# Designing a minibinder for a STAS/SEC14 domain-containing protein from Gilvibacter

Target sequence: MYFKESNYANQAIETLELPYATFYFLDNIIISEIAQGVTYSLEKAYPMIEMAKQIYGTDAEVGYISNRVHQYAVKPRDWMRFFKDNSCVKAVGLVSYTPVGLTNILFEKVFIPTSTKRFSSLDHAIAWTRSRIDPNPRLQQLIG

Starting binder: MLALLRRLLRRIRAVYRKYANTDDEDDQARYARALIALFERFGDVALAGPFTPEVIALLFETEDVIDAFAPLRRRHRRARRARR

The predicted pose of the binder on its target:
């Protein structure tokens, strides 16, 4: 299920659309939908990281959800590189819809150095991720 | 091949038990490397297909081991850093 088809589609504060990915920014949750066939890397994550700093501040605790509606490649060990400079991510949801996706996620989980859970439902991933992170006071003022 | 996946999972479980039951830092590192290699081999075999219900059940069983291993590995790595 695409994020725009989810029960949470109206909760996006901001959307970042790039040629290789779309990122949705909710209340301290980032949801990625990487395009088919992309080799995803830390360098491709930089625009999303910069927007996250603008929206949430540099001290916020955030959740990250990879909504794998398309097949793309990531080196499992690159998760450790990502977390070296992005320890603010305190929960990772990995949503897959195929047996290939399930298998790839198993190996990736080994290298994710924070709370991580696999899902077959985007709505469940969002609910779980919210339960793992603290509210951002700065963003709470804006949302009311 | 279902029989190979079952054999790999038995080995994964055995190595995990050794990893979980040692306080020796060199053994922890050695067993962790072995376990990661076994997870990788398991994934490679499963990706060759086909994905039968029996194979998918083995994927879930392997995930249970990964879900136990990851937090324990983080605990071991924190303990190692604290001793430096």

All structures and binding effects here are model predictions, so experiments might show something different.

## Variant 1

What do the binder edits V15T in helix 1 and R81A in helix 3 do?

Result: Predicted binding is unchanged. Neither position keeps a contact with the target before or after, which probably explains the tolerance. The starting design remains the incumbent, the best so far and the basis for further edits.

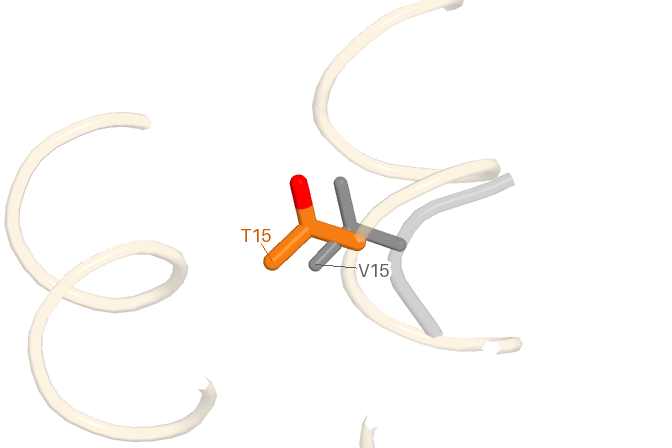
V15T, with no target residue near enough to draw; close-ups show old side chains in gray, new ones in orange and target residues in blue. Each close-up shows one of several predicted models, with close polar atoms joined by dashes; the description keeps to bonds found in a majority of the models.

## Variant 2

How does the binder fare with E63D and D67W in helix 3?

Result: Predicted binding is much weaker, and no reliable pose emerges. In the incumbent, E63 forms salt bridges with target K109 and R118, while D67 also pairs with K109. Aspartate's shorter reach and tryptophan's uncharged bulk could each disrupt this network. Both edits are dropped.

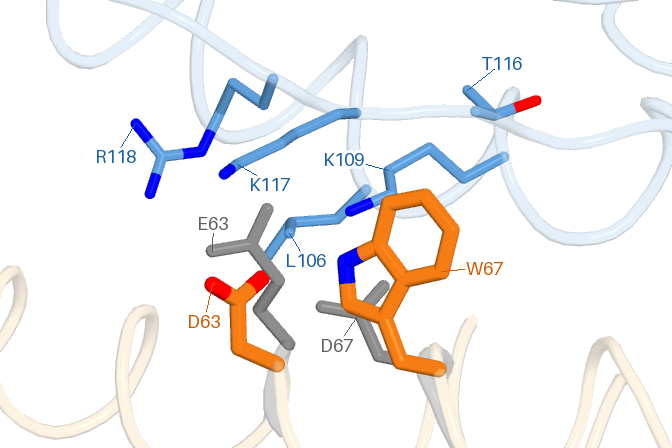
E63D and D67W overlaid on the earlier pose, near target L106, K109 and R118.

## Variant 3

What follows from F60Y and A70N, both in helix 3?

Result: Predicted binding stays about level. Y60 keeps the contact with target L102 but loses R118. A70 only grazes target K109, and N70 finds no lasting partner. Binder R74 also leaves target T114. These lost contacts appear to matter little, and the incumbent stays.

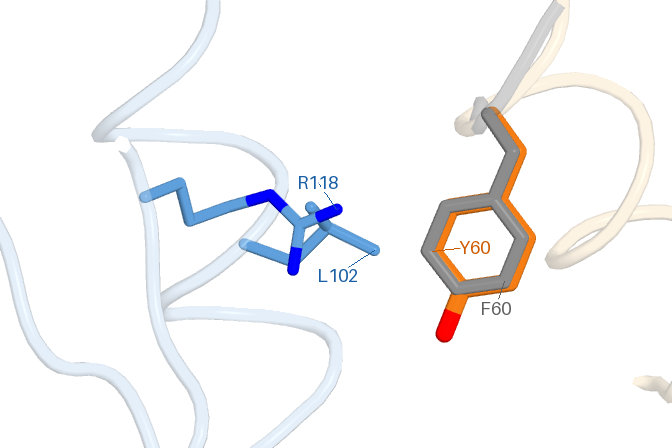
F60Y beside target L102 and R118.

## Variant 4

What happens with I36A in helix 2 and I66K in helix 3?

Result: The pair is predicted to impair binding severely, leaving no trustworthy pose. The incumbent's I36 rests on target V110 and F111, and its I66 on L106 and V110. Alanine probably leaves a gap, while lysine brings charge to a hydrophobic patch near target K109. Neither is kept.

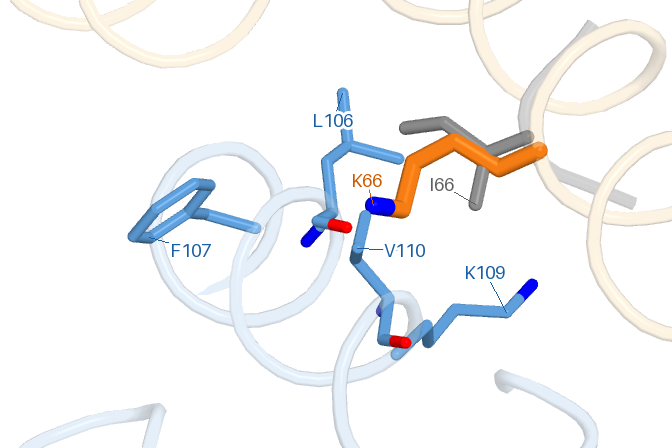
I66K overlaid on the earlier pose, near target L106, F107, K109 and V110.

## Variant 5

What is the effect of G43T in helix 2 together with A70N?

Result: Predicted binding is stronger. G43 only brushes target T103, whereas threonine's side chain packs against T103 and F107, and binder F39 gains F107 too. N70 now hydrogen-bonds to the target backbone at K109 and I112. Since A70N brings no gain in variant 3, filling the space at 43 may be the key, though neither edit is tested alone. This becomes the incumbent.

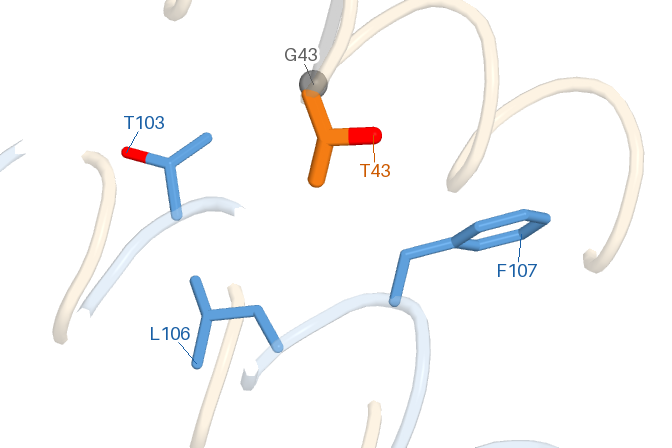
G43T beside target T103, L106 and F107.

## Variant 6

How do I36V in helix 2 and F60K in helix 3 affect binding?

Result: They are expected to reduce affinity. V36 still meets target F111, but K60 only skims L102 and loses the contact F60 makes with R118, perhaps through charge repulsion. The binder shifts, and its L59 leaves target T103. The incumbent stands.

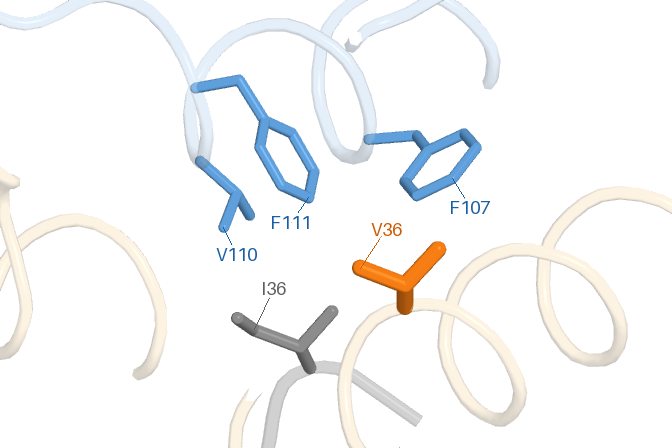
I36V beside target F107, V110 and F111.

## Variant 7

What comes of L59V, D67H and H76E, all in helix 3?

Result: Predicted binding is greatly reduced, with no dependable pose. The incumbent's L59 spans target L102, T103 and L106, which the shorter valine may not manage. Histidine removes the negative charge paired with target K109. H76 has no stable contact to lose. All three edits are discarded.

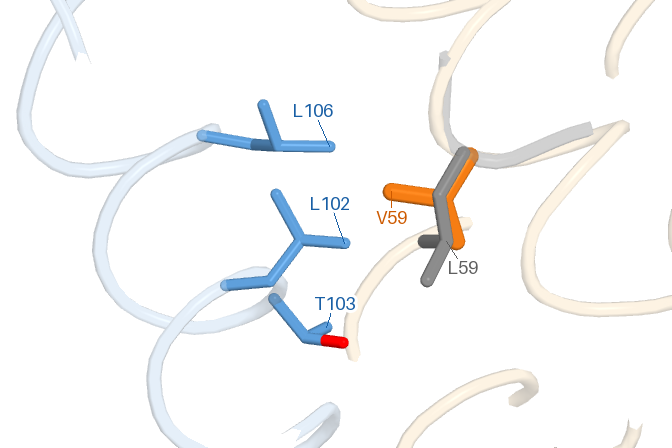
L59V overlaid on the earlier pose, near target L102, T103 and L106.

## Variant 8

What if M1G at the N-terminus accompanies V15T and F60Y?

Result: The combination is predicted to improve binding. Positions 1 and 15 have no lasting target contact, and Y60 again keeps target L102 while losing R118. The contacts do not explain the gain, and no edit can be credited alone. All three enter the new incumbent.

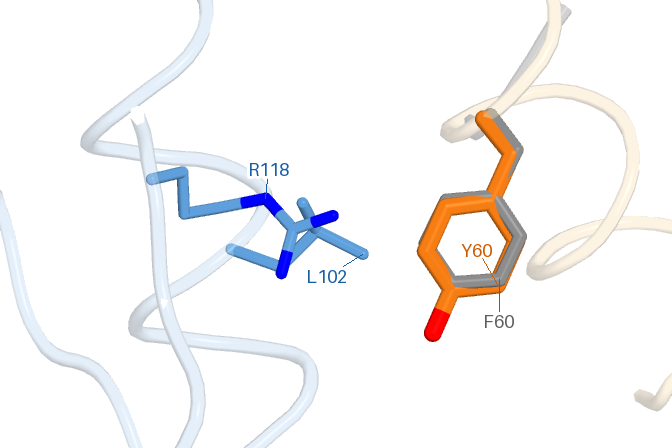
F60Y with target L102 and R118.

## Variant 9

How does the design respond to F39E in helix 2 and R83W near the C-terminus?

Result: It is predicted to bind worse. E39 still touches target F107 and V110, but a carboxylate probably suits these nonpolar residues less than an aromatic ring does. Position 83 stays without a steady partner. The edits are dropped.

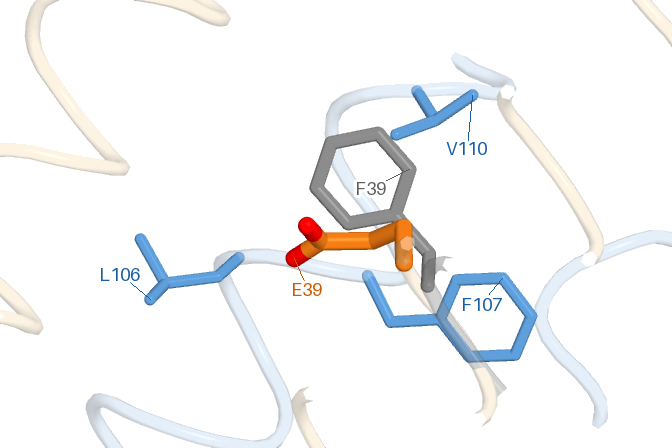
F39E beside target L106, F107 and V110.

## Variant 10

What do E40L in helix 2 and F51H in the following loop do?

Result: Predicted binding is far weaker. L40 keeps the contact with target F107. H51 stays on target P99 and V100 and adds a hydrogen bond to T103. However, binder F39 loses target F107, and binder L47 loses V100. Looser hydrophobic packing may outweigh the new bond, and the incumbent stays.

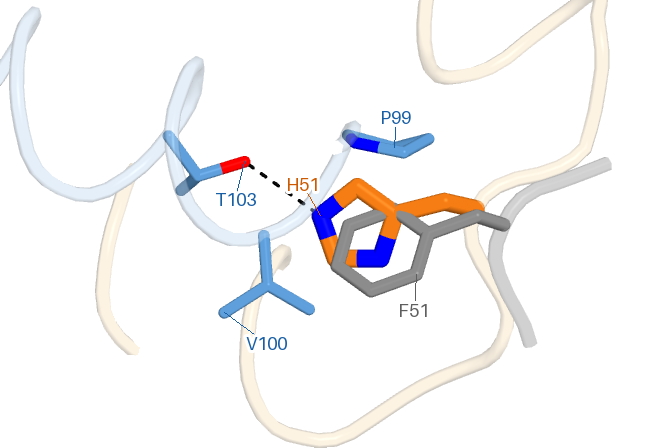
F51H beside target P99, V100 and T103.

## Variant 11

What follows from A46D in helix 2 and R84L at the C-terminus?

Result: These edits are expected to reduce affinity sharply. A46 lightly touches target T103, while neither D46 nor either residue at 84 holds a contact. The pose moves, pulling binder I36 off target F111, and F39 and E40 off F107. A charge at the interface's edge may be responsible. Neither edit is retained.

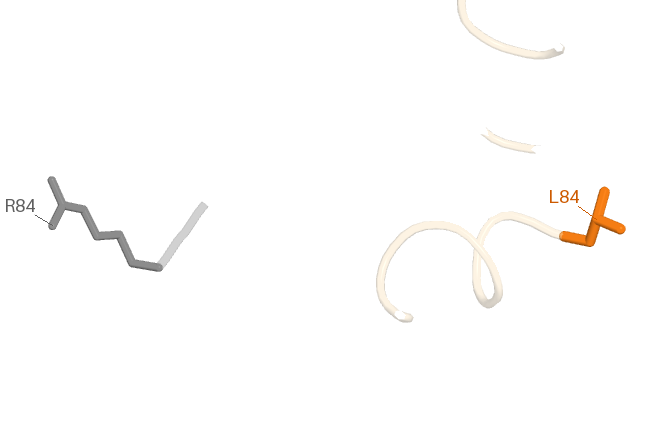
R84L, with the old binder overlaid on the new pose and no target residue near enough to draw.

## Variant 12

How does the binder fare with A32E in helix 2 and E61Q in helix 3?

Result: Predicted binding is improved. Neither position holds a target contact before or after, but binder R73 gains a hydrogen bond to the backbone of target V110. The effect is presumably indirect, and its source is unclear. This variant becomes the incumbent.

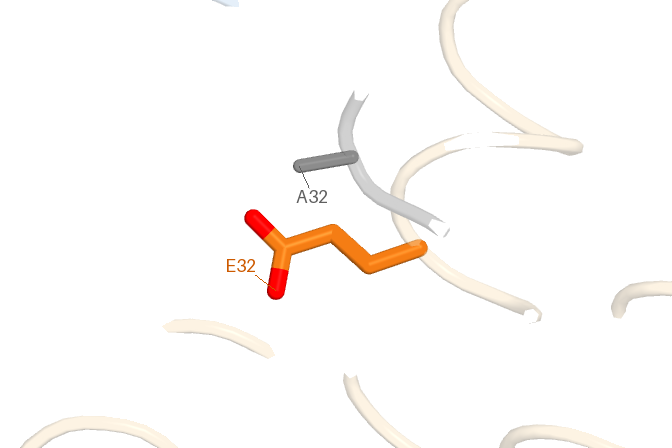
A32E, with no target residue near enough to draw.

## Variant 13

What happens with I36G in helix 2 and F51M in the loop?

Result: They are predicted to impair binding. The incumbent's I36 covers target F107, V110 and F111, whereas glycine only grazes F107 and may destabilize the helix. M51 preserves the contacts with target P99 and V100, so position 36 is the likelier cause. Both edits are dropped.

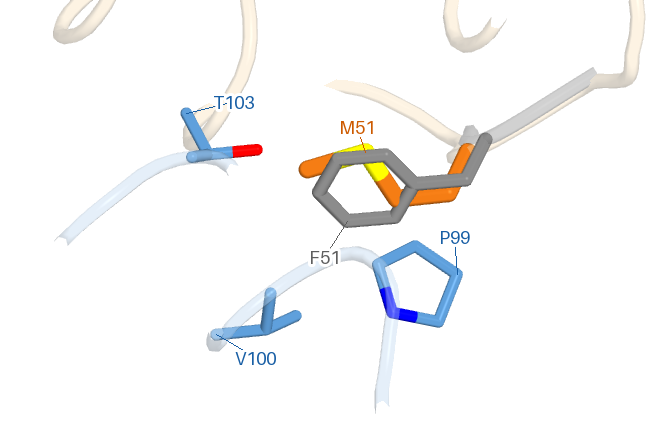
F51M beside target P99, V100 and T103.

## Variant 14

What is the effect of F39W and E40R, neighbors in helix 2?

Result: Predicted binding is much weaker. The incumbent's E40 forms a salt bridge with target R77, which arginine cannot keep. W39 still meets target F107 and V110, but binder I36 loses both, possibly crowded out by the larger ring. The incumbent holds.

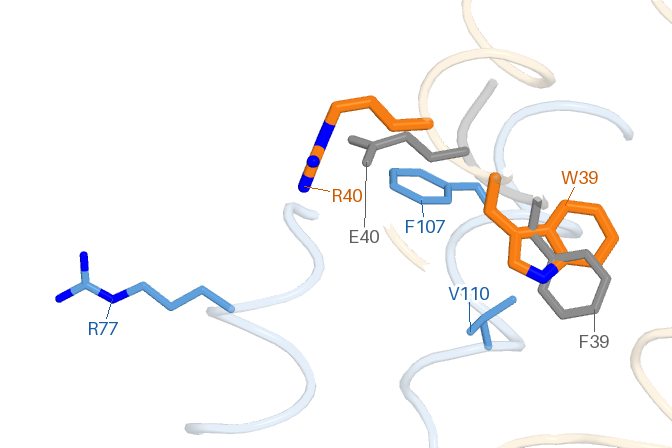
F39W and E40R beside target R77, F107 and V110.

## Variant 15

What comes of E40K in helix 2, F51L in the loop and L59F in helix 3?

Result: The design is predicted to bind far worse. K40 loses the salt bridge to target R77, as R40 does. L51 and F59 keep their target partners, but binder I36 loses F107 and V110, and binder L47 loses V100. Charge reversal and altered packing may both contribute. None is kept.

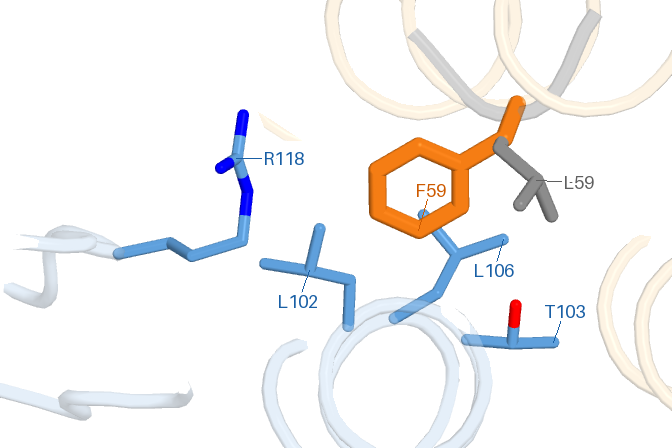
L59F beside target L102, T103, L106 and R118.

## Variant 16

How do L8I in helix 1 and Y60D and H76L in helix 3 affect binding?

Result: Predicted binding is essentially unchanged. D60 trades packing on target L102 for a salt bridge with R118, apparently an even exchange. Positions 8 and 76 make no steady contact either way. The incumbent remains.

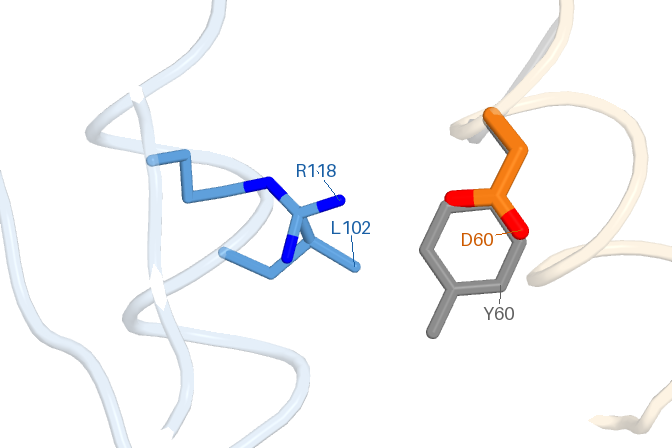
Y60D beside target L102 and R118.

## The best design

Variant 12 is the best overall, carrying M1G, V15T, A32E, G43T, F60Y, E61Q and A70N. It has a confidently modelled interface and is predicted to bind far better than the start.

Final binder: GLALLRRLLRRIRATYRKYANTDDEDDQARYERALIALFERFTDVALAGPFTPEVIALLYQTEDVIDAFNPLRRRHRRARRARR

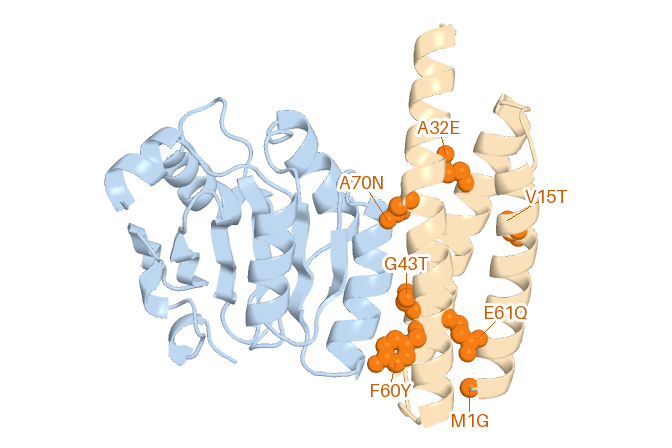
The final complex, with the target pale blue, the binder pale orange and side chains that differ from the start as orange spheres.

## What the target wants

Because every variant combines edits, single-position preferences are inferences. The predictions favor covering the target's helical face from P99 to F111 with fitted hydrophobic side chains: binder I36, F39, L47, F51, L59 and I66, with the compact T43 against target T103 and F107.

Around that patch, they favor acids at binder 40, 63 and 67, facing target R77, K109 and R118, and hydrogen-bond donors at 70 and 73 for the target backbone. Binder position 60 accepts an aromatic ring or aspartate.

They disfavor trimming the hydrophobic side chains, enlarging 39 or 59, placing charge at 39, 46 or 66, putting histidine at 51 or lysine at 60, and shortening or removing the interface acids.